The target is a hydrogenase maturation protease from the TACK group.

Target sequence: MPEIVVLGIGNDYIGNDSIGVIVARKLRERLPSSVTVMECPSAFDALMNSPDCDIMIIIDSFLSEEPGSLLVEIHERIDEEGHGASQVDPHGIDVDKLMDLIWFFKKSLKKIVFIGVGVDKVDLSEGIAPAVSHGIELAVDLIANEISKLSRE

Starting nanobody, numbered sequentially along the chain: DVQLVESGGGLVNPGGSLRLSCAASGRTSGIKLDGWFRQAPGKEREFVVAIYWSGTTFDAVSLEGRFTISRDNAKNTVYLQINSLRPEDTAVYYCASTDSRRLIVGSKGAKFDYWGQGTLVTVSS

Structure prediction before any mutation:
């Protein structure tokens, strides 16, 4: 069975919990203790504080015109394409550069799975819309199912 | 140029099973994702299931695992196995392919570059 680490990105503030953290907490209640589930305030913190593993599942929100939609993106070390893409997140860290850092520091890591839940705005201070709540539940089910499949390999 | 042709549709009784095929020609090594979508009468096209070039699959959870995708690379063919068919599964089923590794699943799933013309599945009432 591969060693799996699940990372929920975001922080746990006042009723406006980050989507990644919410999904991670729900998963912790459903996954076997052999799967490491962590809550990380940022992608950089996830890189610095997570253990090395075979498979890393990273959960976050993404801006989408369709709230509650799911993003699934898979990266594998041996098939990693060189990217010229210089997409900079709001905090100045290029996604491609973050991926390069992950590969460099996580020497056992073979596969990274990004799971995103779509939101139409960054600020969720007014609560979580029904469509987004539905997306959260779909993400939980998707990830739990994927981990179950990997355990049978 | 990639061309996709679906086959295997038809009339089926409730509770039955059906296997759809999607034969690809001109397929390039750049294809990262293959998927199945469906469009019921009067509804928008919806995502059913996808398979990555690596073999990892992702399905719409609302379909309760009744839909399974597989791929035969030697034949350049993608399959959809549909089990426990219900009248609400009546739809035109489309296969699709793309060179993007990003799958966005919403009501439309519009990120695929190549689409077949569809095959009709009718489940009798």
């Amino acid at each position: 069975m591969p060693e799996i680490v699940v990372l929920g990105i975001g922080n746990d503030y006042i009723g406006n919990d980050s989507i990644g953290v919410i999904v991670a907490r729900k998963l912790r209640e459903r996954l076997p203790s052999s799967v490491t589930v962590m809550e990380c305030p940022s992608a950089f913190d996830a890189l610095m504080n997570s253990p090395d593993c075979d498979i890393m599942i990273i959960i976050d929100s993404f801006l989408s015109e369709e709230p509650g939609s799911l993003l699934v993106e898979i990266h594998e070390r041996i098939d990693e394409e060189g990217h010229g893409a210089s997409q900079v997140d709001p905090h100045g860290i290029d996604v491609d550069k973050l991926m390069d850092l992950i590969w460099f520091f996580k020497k056992s890591l073979k596969k990274i799975v990004f799971i995103g839940v779509g939101v139409d705005k960054v600020d969720l201070s007014e609560g979580i819309a029904p469509a987004v709540s539905h997306g959260i539940e779909l993400a939980v089910d998707l990830i739990a199912n994927e981990i179950s499949k990997l355990s049978r390999e | 140029d990639v061309q996709l042709v679906e086959s295997g549709g038809g009339l089926v009784n409730p509770g039955g099973s059906l296997r759809l095929s999607c034969a690809a020609s001109g397929r390039t090594s750049g294809i990262k994702l293959d998927g199945w979508f469906r469009q019921a009468p009067g509804k928008e096209r919806e995502f059913v299931v996808a398979i990555y070039w690596s073999g990892t699959t992702f399905d719409a959870v609302s379909l309760e695992g009744r839909f399974t995708i597989s791929r035969d690379n030697a034949k350049n063919t993608v399959y959809l196995q549909i089990n426990s068919l219900r009248p609400e599964d009546t739809a035109v089923y489309y296969c699709a392919s793309t060179d993007s590794r990003r799958l966005i699943v919403g009501s439309k799933g519009a990120k695929f570059d190549y689409w077949g013309q569809g095959t009709l599945v009718t489940v009798s009432s």

All structures here are computer models, and every effect on binding is predicted from them rather than measured.

We begin with S107W in the binder's CDR3, where Ser107 hydrogen-bonds through both backbone and side chain to Glu66 in a target loop. The candidate scores far below the starting design, which remains the baseline. No reliable bound arrangement emerges, so we can only infer that a bulky indole is a poor replacement for a small hydroxyl beside this carboxylate.

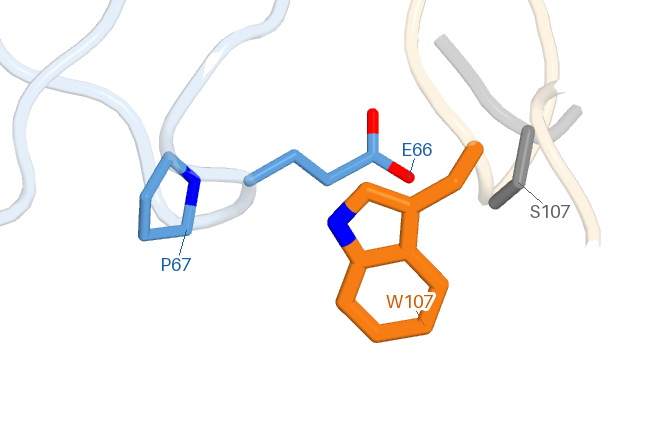
S107W near target Glu66 and Pro67, with the old side chain gray, the new one orange and target residues blue. Here and below, any dashes link polar atoms that lie close in one sampled model; some don't hold up in repeat predictions, and the text doesn't count them.

Next, S54G in CDR2 is paired with F112L in CDR3. Ser54 hydrogen-bonds to target Glu76, while Phe112 has no lasting target contact. This candidate is expected to be a stronger binder and becomes the baseline. Gly54 reaches Glu76 through its backbone, and binder Thr56 adds its own backbone bond to Glu76 and packs against target Lys111. Glycine may let the loop settle around the carboxylate, although Leu112 could contribute without touching the target.

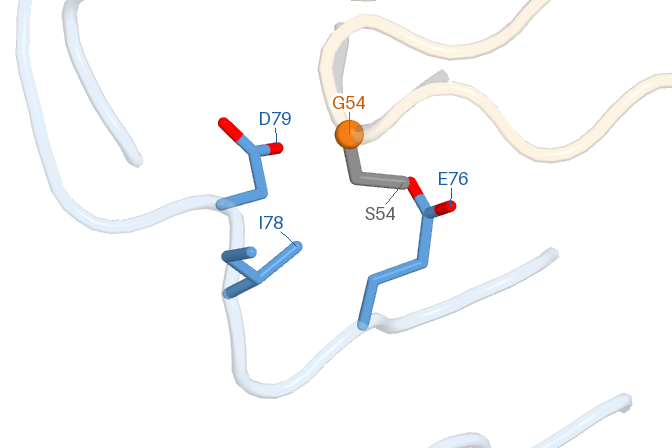
S54G near target Glu76, Ile78 and Asp79, with the old binder overlaid on the new pose.

Now consider T28I, G54S and G106P together. Thr28 in CDR1 makes no persistent contact, Gly54 has its backbone bond to target Glu76, and Gly106 in CDR3 grazes target Ser69. The set is predicted to impair binding severely. Pro106 packs on Ser69 and Ser54 bonds to Glu76, but binder Thr56 loses the contacts it had just gained. That reversal fits a preference for glycine at 54, though the other substitutions, especially the rigid proline, may share the cost.

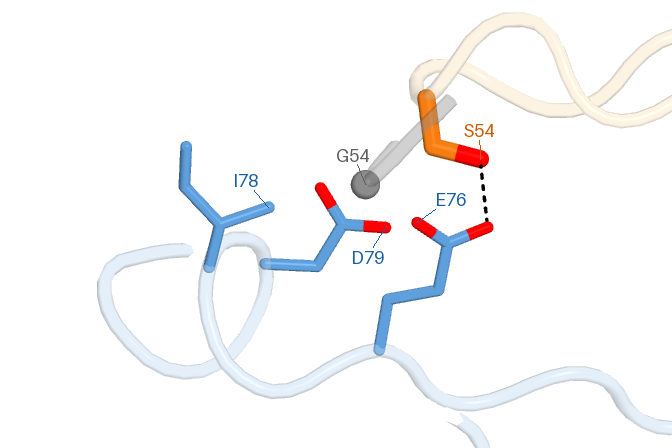
G54S beside target Glu76, Ile78 and Asp79.

Another candidate combines G30Q in CDR1 with W53S and G54H in CDR2. Gly30 brushes target Gly84, Trp53 lies against target Asp79, and Gly54 bonds to target Glu76. It scores below the baseline. His54 packs on and hydrogen-bonds to Asp79, while Gln30 and Ser53 find no stable partner. Binder Thr56 again loses its backbone bond to Glu76, suggesting that a side chain at 54 disturbs the loop, but the three effects cannot be separated.

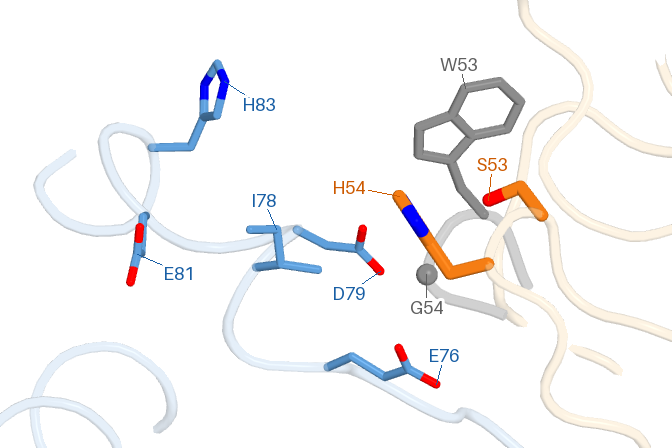
G54H and W53S with target Glu76, Ile78, Asp79, Glu81 and His83.

T56G removes a CDR2 side chain that packs against target Ile74, Glu76 and Lys111 and, like its backbone, hydrogen-bonds to Glu76. The substitution is predicted to be damaging. Gly56 keeps only the backbone bond, and neighboring Gly54 loses its own bond to Glu76. Threonine probably earns its place by supplying both a hydroxyl and a packing surface.

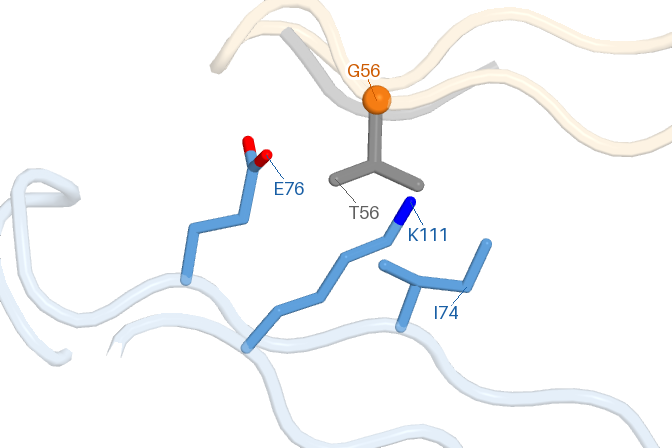
T56G among target Ile74, Glu76 and Lys111.

In CDR3, R101N replaces an arginine that rests on target His75 and forms a salt bridge with target Asp79. It is predicted to be tolerated, with no clear gain, and the baseline stays. Asn101 hydrogen-bonds to the backbone of target Ile74, while several CDR2 contacts disappear and others form. These new bonds plausibly offset the lost charge pair.

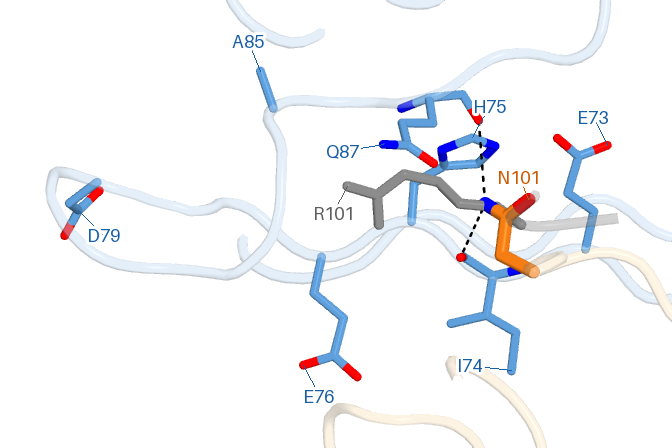
R101N with the target stretch from Glu73 to Glu76, and Asp79.

V105P alters a CDR3 residue whose backbone pairs with that of Leu70 in a target strand. We expect a weaker binder from this candidate. Pro105 packs on target Val72, but the pairing is gone. Proline has no amide hydrogen to donate and restricts backbone shape, which likely makes it unsuitable along a strand edge.

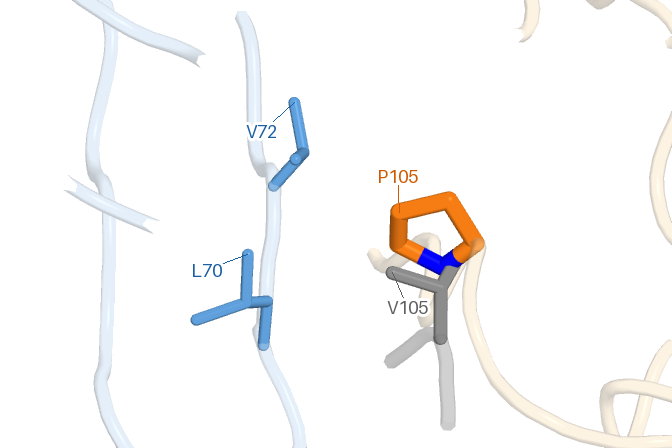
V105P next to target Leu70 and Val72.

Now take W53S alone, removing the indole that lies against target Asp79. This substitution is predicted to be advantageous and enters the baseline. Ser53 hydrogen-bonds to Asp79, and target Glu76 gains a backbone bond from binder Gly55 and a salt bridge from binder Arg101. A small polar residue seems to suit this acidic patch better than a large ring. Its earlier companions, G30Q and G54H, evidently masked the benefit.

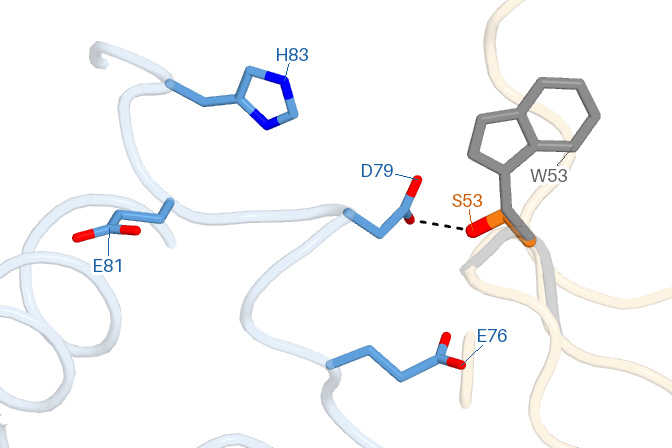
W53S near target Glu76, Asp79, Glu81 and His83.

G54V, T56V and R101I come as a group. Binder Gly54 and Thr56 hydrogen-bond to target Glu76, Thr56 also bonds to target Lys111, and Arg101 now forms salt bridges with target Glu76, Asp79 and Glu80. The candidate is expected to be a much weaker binder. Val54, Val56 and Ile101 merely pack on Glu76, Ile74 and His75, respectively, and binder Ser53 and Gly55 lose their hydrogen bonds too. Together, the substitutions probably leave the carboxylates near nonpolar groups that cannot replace water.

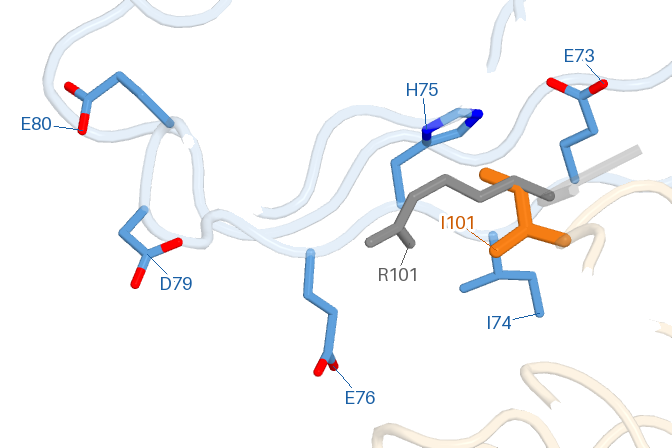
R101I with target His75, Glu76, Asp79 and Glu80.

The next candidate carries S53R and F58Y in CDR2 and R102M in CDR3. Ser53 bonds to target Asp79, Phe58 packs on target Val72 and Leu142, and Arg102 lies against target Leu71. It scores level with the baseline and is not kept. Arg53 forms a salt bridge with Asp79, Tyr58 preserves the packing, and Met102 contacts Leu71 and Glu73. Each replacement appears able to fill its predecessor's role, although opposing effects could be cancelling.

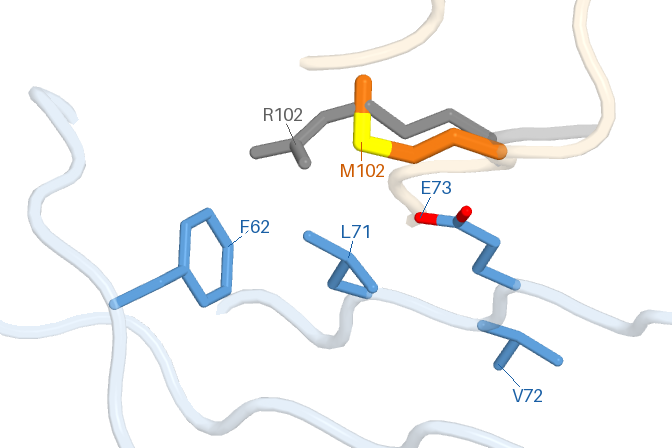
R102M beside target Phe62, Leu71, Val72 and Glu73.

Y52F deletes the hydroxyl of a CDR2 tyrosine that hydrogen-bonds to the backbone of target Val72 and packs on target Ile74. Predicted binding is essentially unchanged, so the baseline keeps tyrosine. Phe52 gives up the bond but still covers Ile74, suggesting that the ring matters more than the hydroxyl.

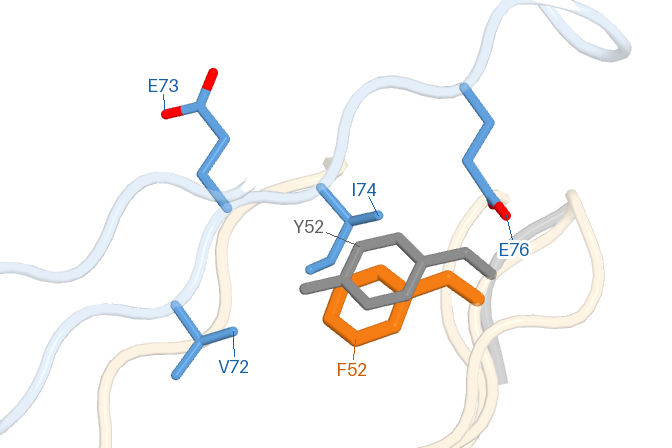
Y52F alongside target Val72, Glu73, Ile74 and Glu76.

Y52R, F58G and R102L together change the binder residues that contact target Val72 and Ile74, Val72 and Leu142, and Leu71, respectively. The combination is predicted to be severely damaging. The model finds no dependable placement, so there are no new contacts to interpret. Losing both aromatic rings over a hydrophobic surface is a plausible cause, but no single substitution can be blamed.

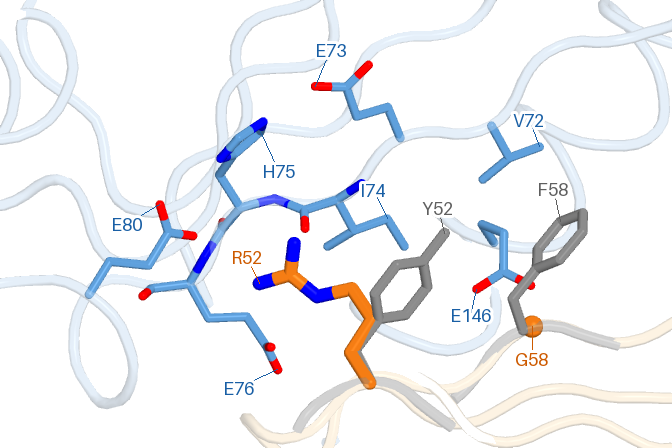
Y52R and F58G near target Val72, Ile74 and Glu146, with the variant overlaid on the earlier design's pose.

T98G, D99T and I104L all fall in CDR3. Thr98 and Asp99 have no regular target partners, whereas Ile104 packs on target Phe62. The set is predicted to be tolerated without benefit, and we leave it behind. Leu104 touches both Phe62 and Leu71, while positions 98 and 99 remain uninvolved. Either branched hydrophobic residue seems adequate at 104.

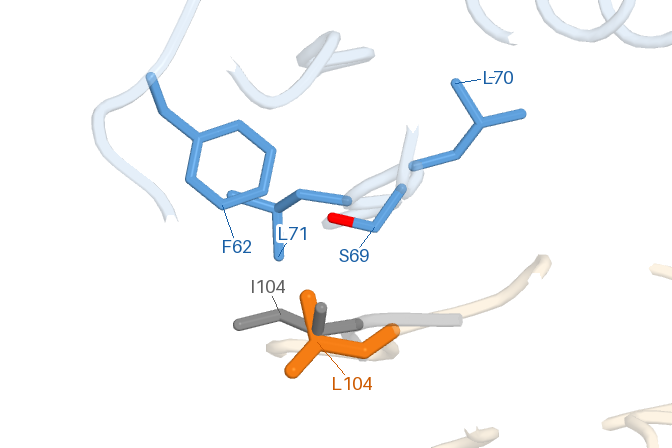
I104L with target Phe62, Ser69, Leu70 and Leu71.

Consider G55N with R101W. Binder Gly55 bonds through its backbone to target Glu76, and Arg101 pairs with the three target carboxylates. This candidate scores below the baseline. Asn55 hardly reaches Glu76, and Gly54 also loses its bond there. Trp101 packs on target Glu73, His75 and Asp79 but cannot form salt bridges. Unlike asparagine earlier at 101, it supplies no compensating hydrogen bonds, though the disturbed CDR2 loop could equally explain the decline.

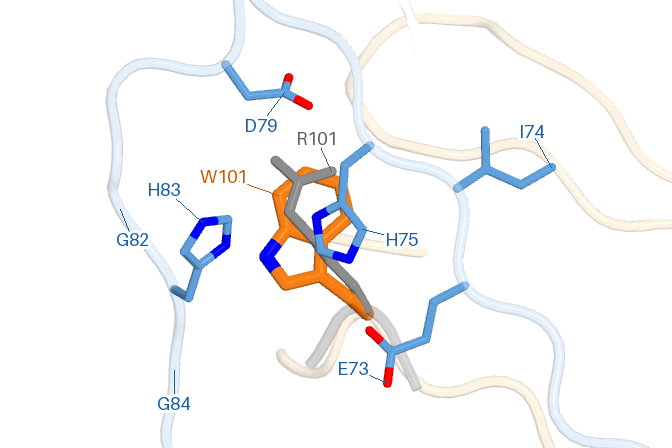
R101W near target Glu73, His75 and Asp79.

Y52W, F58L and S107T arrive together. Tyr52 bonds to the backbone of target Val72 and packs on Ile74, Phe58 covers target Val72 and Leu142, and Ser107 by now only skims target Glu66. The trio is predicted to improve binding and becomes the baseline. Trp52 packs on both Val72 and Ile74, Leu58 keeps the old packing and adds target Glu146, and Thr107 bonds to Glu66 through backbone and side chain. Fuller hydrophobic coverage and a restored loop contact may both help, but their shares are unknown.

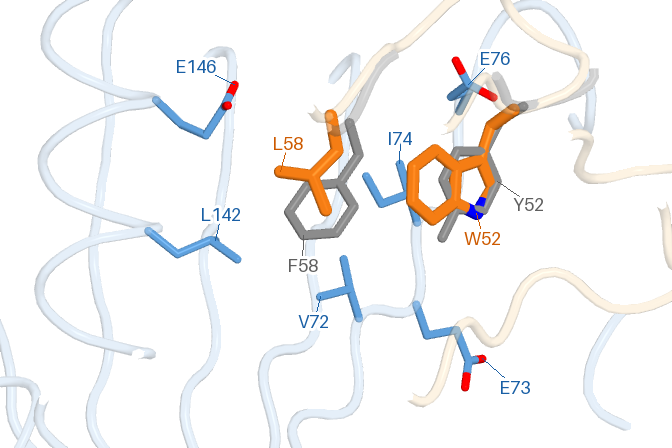
F58L and Y52W with target Val72, Ile74, Leu142 and Glu146.

This last baseline is the best design of the series, carrying Y52W, W53S, S54G, F58L, S107T and F112L. It is expected to be a much stronger binder than the starting nanobody, and its interface is modelled with confidence.

Final sequence: DVQLVESGGGLVNPGGSLRLSCAASGRTSGIKLDGWFRQAPGKEREFVVAIWSGGTTLDAVSLEGRFTISRDNAKNTVYLQINSLRPEDTAVYYCASTDSRRLIVGTKGAKLDYWGQGTLVTVSS

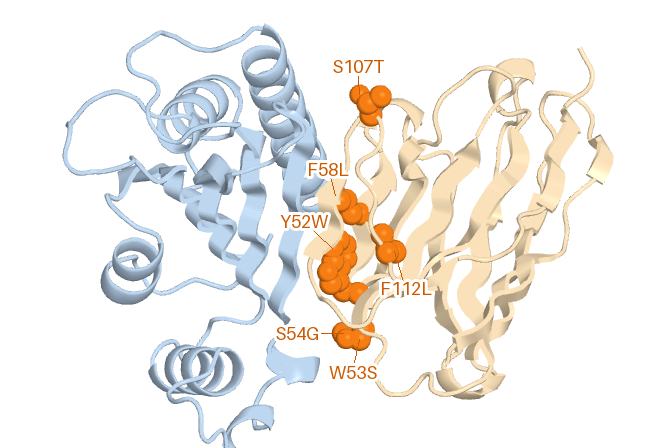
The whole final complex, with the target pale blue, the binder pale orange and side chains that differ from the start as orange spheres.

The predictions favor a binder that pairs with the target's strand and covers the hydrophobic surface around it. Binder Leu103 and Val105 form backbone bonds with target Val72 and Leu70, and proline at 105 is best avoided. An aromatic ring at binder position 52, a sizeable hydrophobic residue at 58, and isoleucine or leucine at 104 cover target Val72, Ile74, Leu142, Phe62 and Leu71, with framework Val61 also resting on Leu142.

At the acidic patch of target Glu76, Asp79 and Glu80, the models favor hydrogen-bond donors. In the binder, that means serine or possibly arginine at 53, glycines at 54 and 55, threonine at 56, and arginine or possibly asparagine at 101. Target Glu66 is suited by a small hydroxyl-bearing residue at binder position 107. The predictions argue against tryptophan at 53 or 107, removing the side chain at 56, and combinations that crowd the glycines, put nonpolar groups against the carboxylates, or strip the hydrophobic cover from 52 and 58.